User: This site mixes greasy and aromatic side chains with charged and polar ones, mostly on helices. A binder has to cover the nonpolar parts without stranding polar groups away from water. The target is the ATP-dependent Clp protease adaptor ClpS from Actinophytocola sp., and the binder is an 83-residue minibinder.

Target sequence: MNTTWRVVILDDHVNSYAVVVYLLQTLCGMTLEHAVRFANDVHHRGSADVAVFPAQEEAERLVVAFQRRGLHATARRG

Starting binder: MSSRERIERMFDEGIRLFEENYSSLPPKAAREFKLLGKVLLEAGELFIKEEEEGEEPIMSEEELKKFRKSVLKYMREIVEKSR

Backbone model:
Amino acid sequence: MNTTWRVVILDDHVNSYAVVVYLLQTLCGMTLEHAVRFANDVHHRGSADVAVFPAQEEAERLVVAFQRRGLHATARRG
Amino acid sequence: MSSRERIERMFDEGIRLFEENYSSLPPKAAREFKLLGKVLLEAGELFIKEEEEGEEPIMSEEELKKFRKSVLKYMREIVEKSR
């Protein structure tokens, strides 16, 4: 049985598009184009999956990295 | 020079690029172009706020300059593709 862990970015009313885009580039290696489209998706859909890992600890490390920068993120089994 | 004036001068090119091109872009390109302009403005305003409040910035001034350059490059590419 394969278990994967999703890192989910959640929309909030505090963080600007600029912060979201910058963090996606620096923490996830997204291109600017991808990051802008992803940030827009989060805004309109409420949330979106940014990464998937085989281990919970890997997903949680990325979640913590986002949270330290003030972005609403969580890890979900999935 | 105030933090606001310094940062605003840094972003003058982006403001000009937006003002000169936005109204002539087809709808899909215009939406993406507008989002990039918003991203640029927000980055500058955030940096100004952090400096004025003495907060640890999310982007250093050097990182902000690099971010600006990247956003402007993409905005110019949208204009070129729409000609």

Where do they meet?

Advisor: The binder's second and third helices and the loop between them face the target, from its Ser16 to its Asn40. All structures and binding effects here are computed, not measured. Each variant is compared with the parent, the best design up to that point.

User: Binder Val39, in the second helix, rests against target Tyr17 and Ala18. How does Val39→Pro stack up against the parent?

Advisor: Far behind it in predicted binding, with no reliable placement on the target. Proline lacks a backbone NH and probably distorts the helix where it meets the site. Val39 stays.

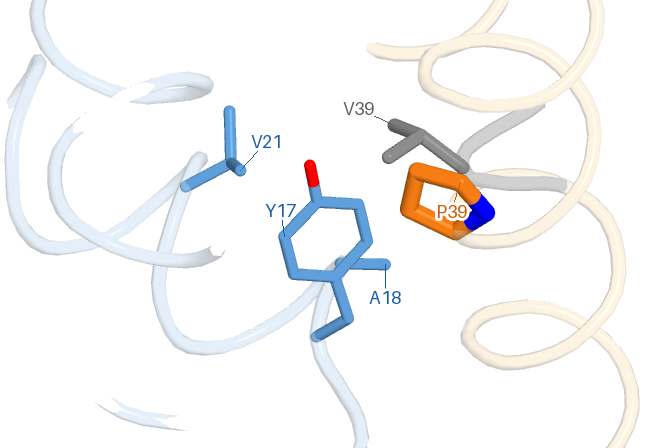
Val39→Pro near target Tyr17, Ala18 and Val21, with the old side chain gray, the new one orange and target residues blue. Each close-up shows one of several predicted models, with close polar atoms joined by dashes; the text counts only contacts that most of the models share.

User: Binder Tyr74, in the third helix, lies against target Leu32 and Glu33. Is binding worse or better with Tyr74→Arg?

Advisor: Neither, by prediction. Arginine forms a salt bridge with target Glu33 but gives up the ring's packing, plausibly an even trade. The parent keeps tyrosine.

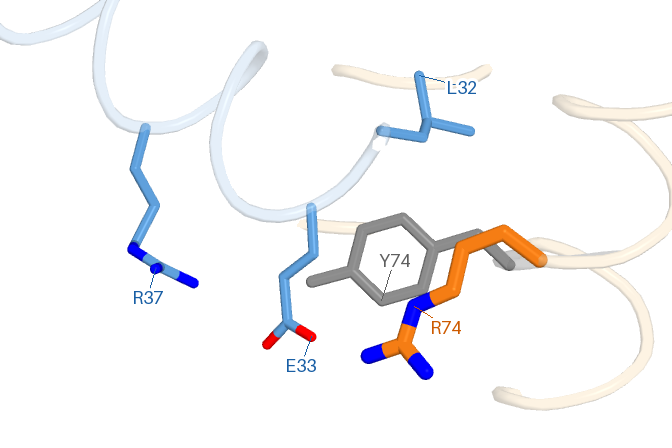
Tyr74→Arg beside target Leu32, Glu33 and Arg37.

User: Binder Phe67, also in the third helix, contacts target Val21 and Tyr22. Does Phe67→Lys impair binding?

Advisor: Yes, severely in the prediction, which finds no dependable bound arrangement. A flexible, charged chain is probably a poor cover for this nonpolar patch, so Phe67 remains.

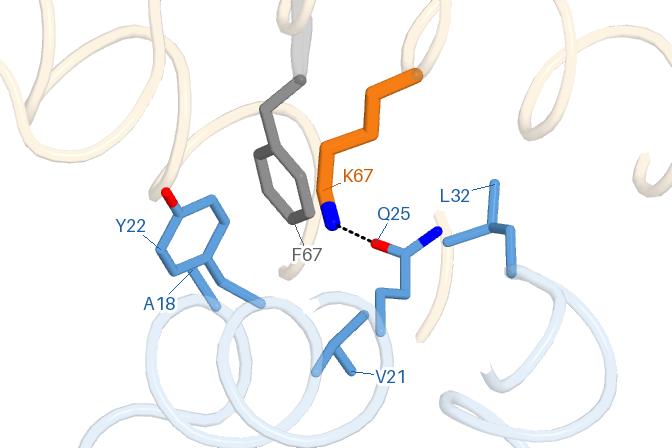
Phe67→Lys with target Val21, Tyr22 and Gln25.

User: Binder Ile58, in the loop, touches target Val19 and Tyr22. Predict the outcome of Ile58→Leu on complex formation.

Advisor: Complex formation is predicted to be favored, and this becomes the parent. Leucine touches the same residues, so the contacts alone don't explain the gain. Branching farther from the backbone may let it settle more comfortably.

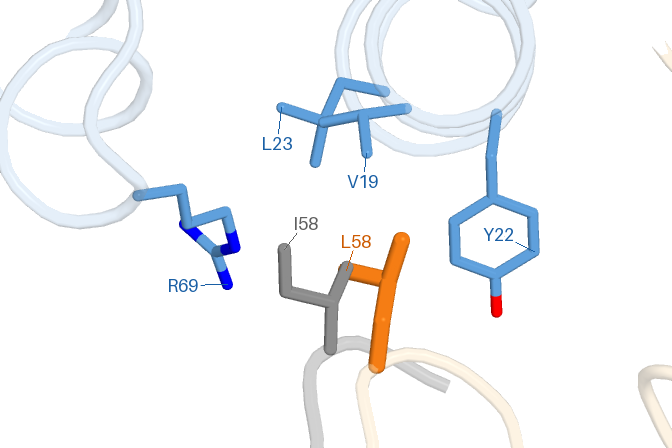
Ile58→Leu near target Val19, Tyr22 and Leu23.

User: Evaluate the effect on affinity of Val39→Ile, at the binder position touching target Tyr17 and Ala18.

Advisor: Predicted affinity increases, and Ile39 is carried forward. It keeps those contacts and also reaches target Val36. The extra carbon probably fills spare room while preserving valine's branched, nonpolar character.

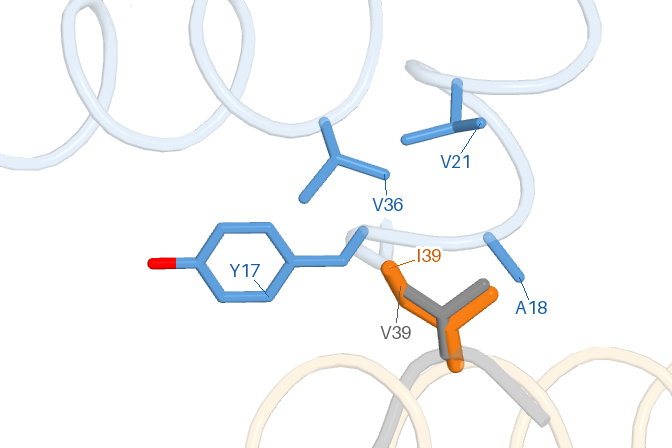
Val39→Ile among target Tyr17, Ala18 and Val36.

User: Binder Glu42, in the second helix, touches target Ser16 and hydrogen-bonds to the backbone of target Tyr17 and Ala18. Binder Tyr74 still lies against target Leu32 and Glu33. Is Glu42→Asp + Tyr74→Arg better, worse or the same?

Advisor: Much worse, as modelled, so neither is kept. Asp42 still touches target Ser16 but loses the backbone hydrogen bonds. Arg74 pairs with target Glu33, and binder Leu36 loses contact with target Val36. Since Tyr74→Arg alone was neutral on an earlier parent, suspicion falls on aspartate, whose carboxylate may fall short of the backbone.

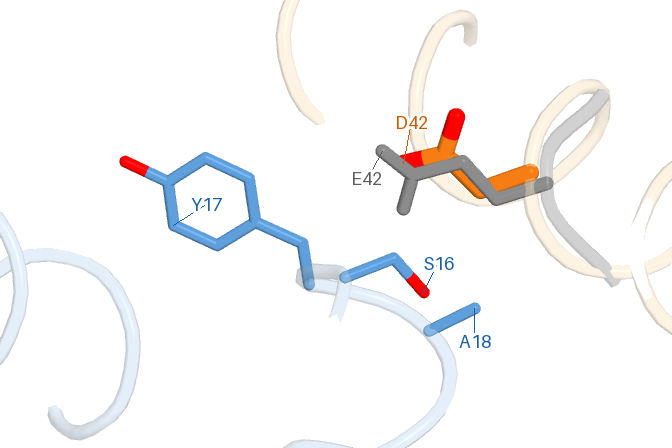
Glu42→Asp, from the variant with Tyr74→Arg, beside target Ser16, Tyr17 and Ala18.

User: Binder Ser70, in the third helix, only grazes target Leu32, while binder Glu42 bonds to the target backbone. How does Glu42→Asp + Ser70→Leu compare with the parent?

Advisor: It is predicted to fall far behind and is dropped. Leu70 makes fuller contact with target Leu32, but Asp42 again misses the backbone. That shared loss points to the shortened acid, although neither mutation is tested alone.

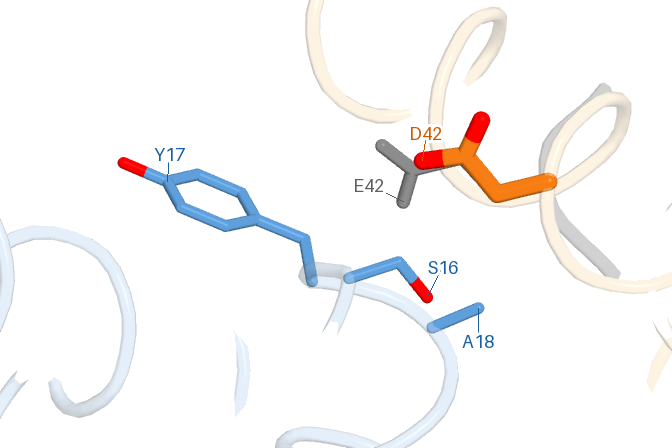
Glu42→Asp, from the variant with Ser70→Leu, beside target Ser16, Tyr17 and Ala18.

User: Binder Ser60 in the loop and Arg68 in the third helix have no lasting contact with the target. Is binding worse or better with Ser60→Pro + Arg68→Gly?

Advisor: Better, according to the prediction, and both enter the parent. Neither new residue steadily touches the target, so contacts don't explain it. Proline might stiffen the loop, but the two effects can't be separated.

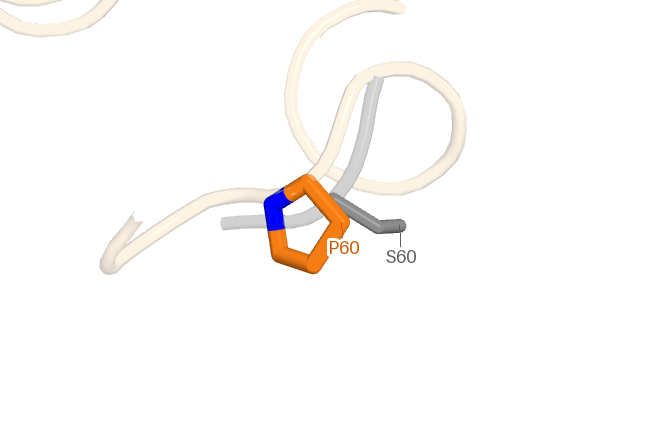
Ser60→Pro, from the variant with Arg68→Gly, with no target residue near enough to draw.

User: Binder Arg31, in the second helix, also lacks a steady target contact. Does Arg31→Lys impair binding?

Advisor: No, predicted binding is left intact. Lysine keeps the positive charge and likewise stays clear of the target, so there is probably little to notice. The parent is unchanged.

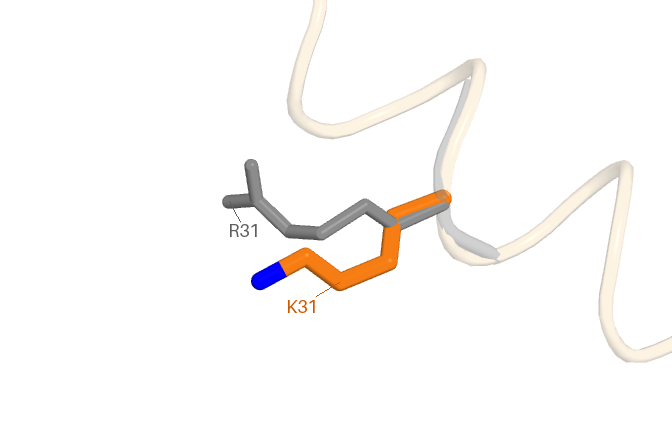
Arg31→Lys, with no target residue close enough to show.

User: Predict the outcome of Phe67→His, replacing the binder ring that sits against target Val21 and Tyr22.

Advisor: Complex formation is predicted to be strongly disfavored. Histidine only brushes target Val21 and Gln25 and loses target Tyr22. Its smaller, more polar ring apparently can't cover the patch, so phenylalanine stays.

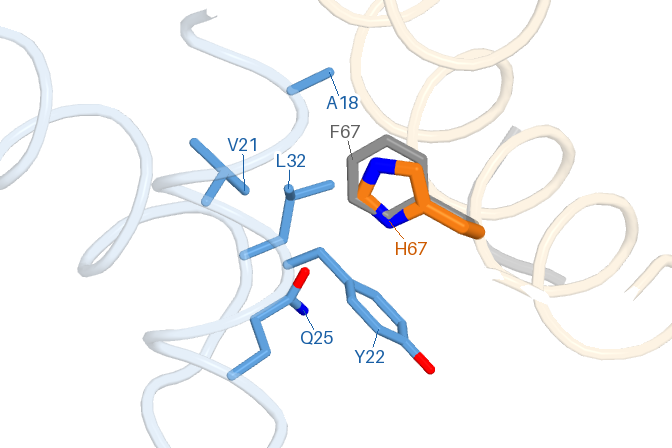
Phe67→His near target Val21, Tyr22 and Gln25.

User: Evaluate Glu42→Gly, at the binder residue that touches target Ser16 and bonds to the neighboring backbone.

Advisor: Computed affinity decreases, and Glu42 is retained. Glycine makes only glancing contact with target Ala18, the hydrogen bonds vanish, and binder Lys38 loses target Tyr17. This supports a need for glutamate's reach. The drop is milder than in the aspartate variants, so missing hydrogen bonds may not be the whole story there.

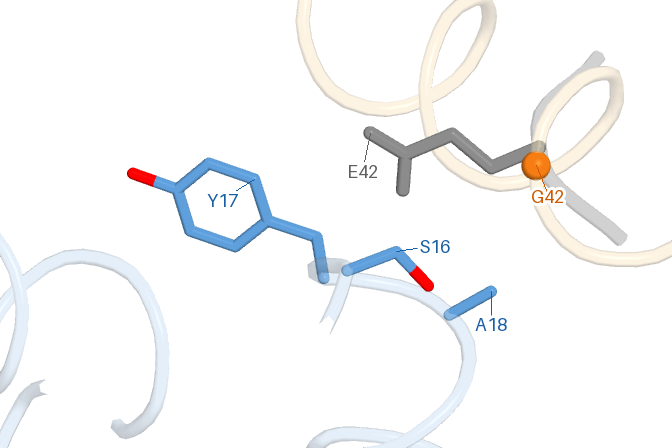
Glu42→Gly beside target Ser16, Tyr17 and Ala18.

User: Binder Glu32, in the second helix, forms a salt bridge with target Arg37. Is Glu32→Leu better, worse or the same?

Advisor: About the same in predicted binding, so it isn't adopted here. The bridge is gone and leucine just skims target Val36. The ion pair may be worth little, since water competes for both charges.

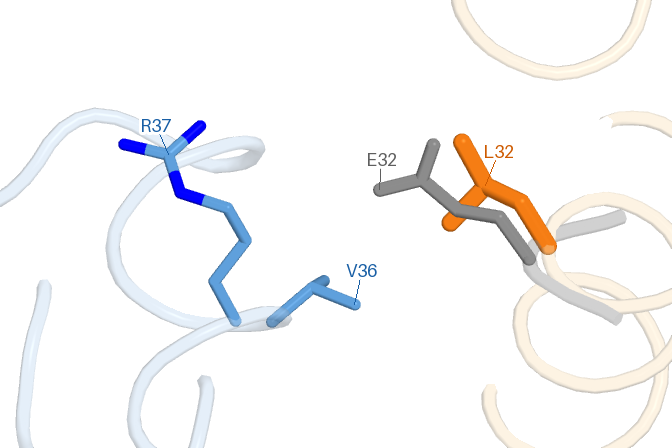
Glu32→Leu near target Val36 and Arg37.

User: Binder Met59, in the loop, leans on target Tyr22. How does Met59→Leu stack up?

Advisor: Far behind the parent, as computed, and Met59 stays. Leucine still contacts target Tyr22, and binder Glu63 gains packing against that ring, so the contacts don't account for the loss. Methionine's flexible, unbranched chain and polarizable sulfur may suit the ring better.

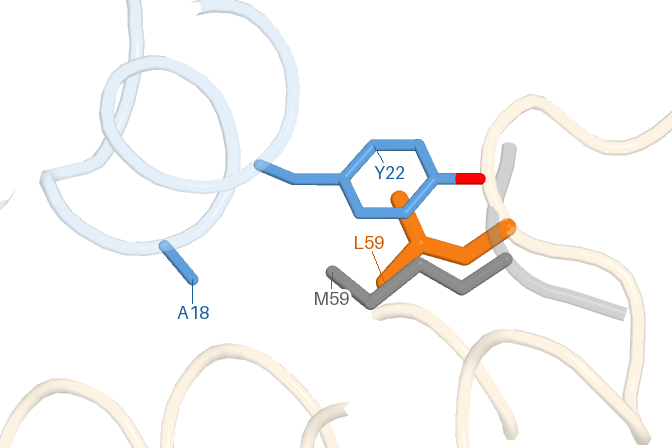
Met59→Leu with target Ala18 and Tyr22.

User: Binder Glu63, in the third helix, hydrogen-bonds to target Tyr22. Is binding worse or better with Glu63→Leu?

Advisor: Worse, in the prediction, so glutamate remains. Leucine cannot accept a hydrogen bond and hardly reaches the tyrosine, so it likely gives up a polar interaction for little packing.

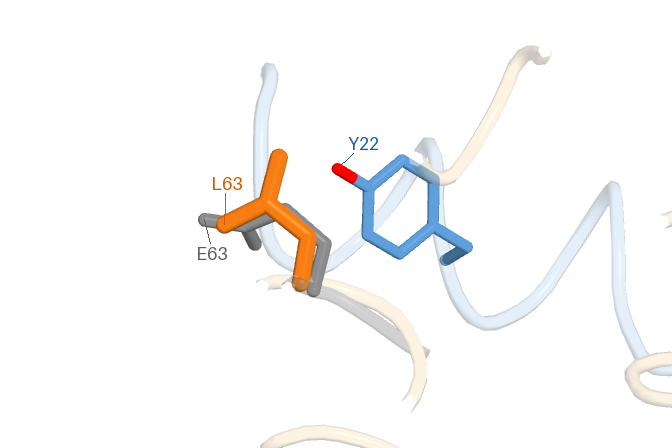
Glu63→Leu beside target Tyr22.

User: Does Glu32→Lys, reversing the binder charge paired with target Arg37, impair binding?

Advisor: No, modelled binding holds about level, and the parent stands. The bridge disappears, lysine lightly touches target Glu33, and binder Leu36 loses target Val36. Tolerating even the opposite charge suggests that the bridge contributes little.

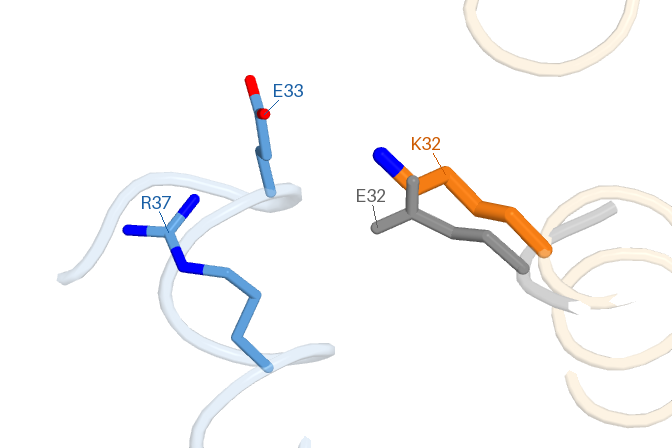
Glu32→Lys near target Glu33 and Arg37.

User: Predict the outcome of Tyr74→Leu, where the binder meets target Leu32 and Glu33.

Advisor: Complex formation is predicted to be essentially unaffected, so the parent stays. Leucine keeps both contacts. Elsewhere, binder Glu63 gains packing against target Tyr22, and binder Glu32 loses its bridge to target Arg37. As with arginine, the aromatic ring seems dispensable.

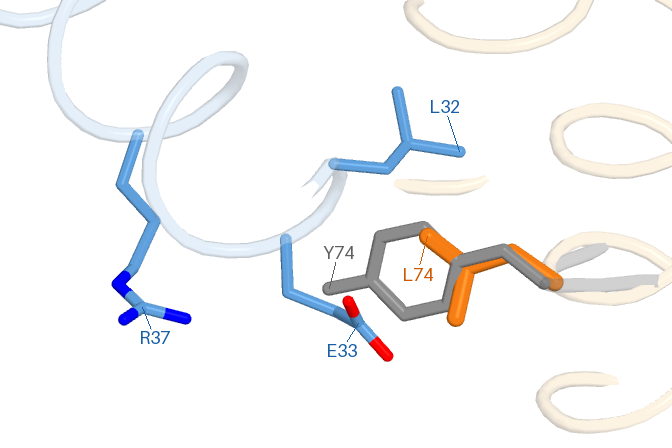
Tyr74→Leu beside target Leu32, Glu33 and Arg37.

User: Binder Leu17, in the first helix, has no steady target contact, and binder Glu32 pairs with target Arg37. In the binder's third helix, Val71 touches target Leu32, and Tyr74 touches target Leu32 and Glu33. Evaluate Leu17→Phe + Glu32→Leu + Val71→Ile + Tyr74→Leu.

Advisor: Predicted affinity increases, and all four are carried forward. Binder Phe17 stays off the target, binder Leu32 settles against target Val36, and binder Leu36 loses that contact. Binder Ile71 only grazes target Leu32, while binder Leu74 keeps tyrosine's partners. Both mutations to leucine were neutral alone, so the gain may come from the other two or from joint repacking. No single mutation can be credited.

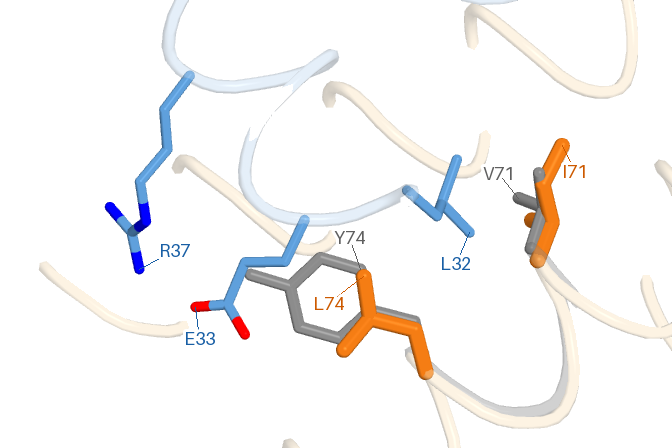
Tyr74→Leu and Val71→Ile near target Leu32, Glu33 and Arg37.

User: Is Phe67→Trp, at the binder position against target Val21 and Tyr22, better, worse or the same?

Advisor: Worse in predicted binding, so Phe67 stays. Tryptophan keeps those contacts, adds target Ala18 and hydrogen-bonds to target Gln25. Binder Glu63 also gains packing and a hydrogen bond with target Tyr22, and binder Ile71 closes on target Leu32. These additions don't explain a loss, though the bulkier ring may strain the fit.

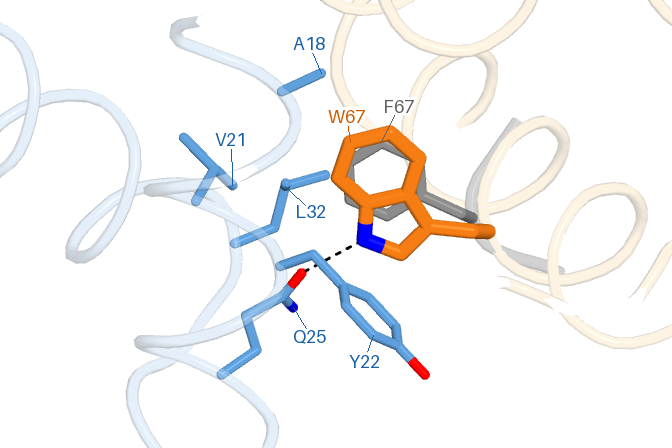
Phe67→Trp among target Ala18, Val21, Tyr22 and Gln25.

User: Binder Ile39 contacts target Tyr17, Ala18 and Val36. How does Ile39→Arg compare with the parent?

Advisor: It is predicted to trail far behind, with no trustworthy bound structure, and is discarded. A long, charged side chain probably can't be accommodated in the nonpolar space that valine and isoleucine occupy.

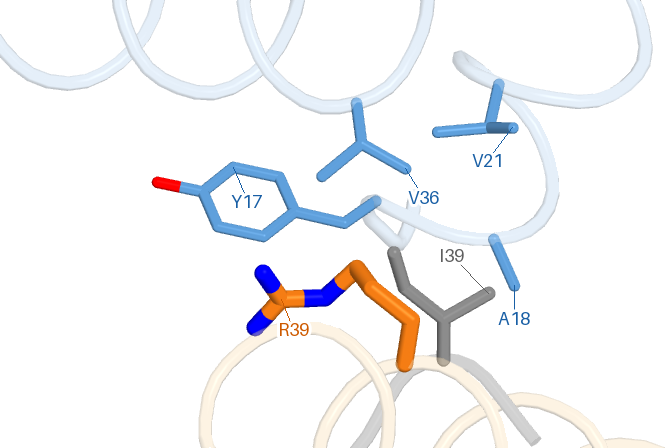
Ile39→Arg near target Tyr17, Ala18 and Val36.

User: Which design is best overall?

Advisor: The one combining Leu17→Phe + Glu32→Leu + Val39→Ile + Ile58→Leu + Ser60→Pro + Arg68→Gly + Val71→Ile + Tyr74→Leu. It is predicted to bind far better than the start, and its interface is modelled with confidence.

Final binder: MSSRERIERMFDEGIRFFEENYSSLPPKAARLFKLLGKILLEAGELFIKEEEEGEEPLMPEEELKKFGKSILKLMREIVEKSR

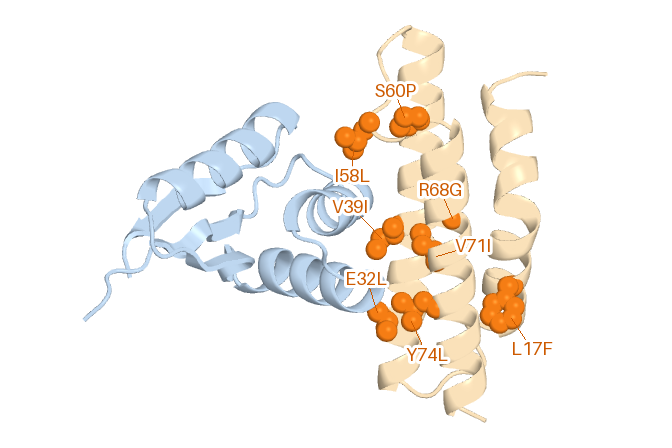
The whole final complex, with the target pale blue, the binder pale orange and side chains that differ from the start as orange spheres.

User: What does this target want from a binder?

Advisor: The predictions favor closely fitted nonpolar side chains with a precisely placed polar anchor. Binder position 39 does best with isoleucine against target Tyr17, Ala18 and Val36, and position 67 with phenylalanine against target Val21 and Tyr22. The binder loop favors Leu58 and Met59 around that tyrosine. The anchor is binder Glu42, long enough to hydrogen-bond to the backbone of target Tyr17 and Ala18. Glutamate also beats leucine at binder position 63, although its bond to target Tyr22 is not a steady feature of the final model.

Binder Leu35 and Lys38 add contact with target Tyr17 but were never varied. Binder positions 32 and 74 accept either charged or nonpolar residues, and salt bridges there bring no clear predicted advantage.

The predictions argue against charge at binder positions 39 and 67, proline at 39, histidine or tryptophan at 67, leucine at 59, and a shortened or missing side chain at 42. Here they favor the right shape and reach over simply adding contacts.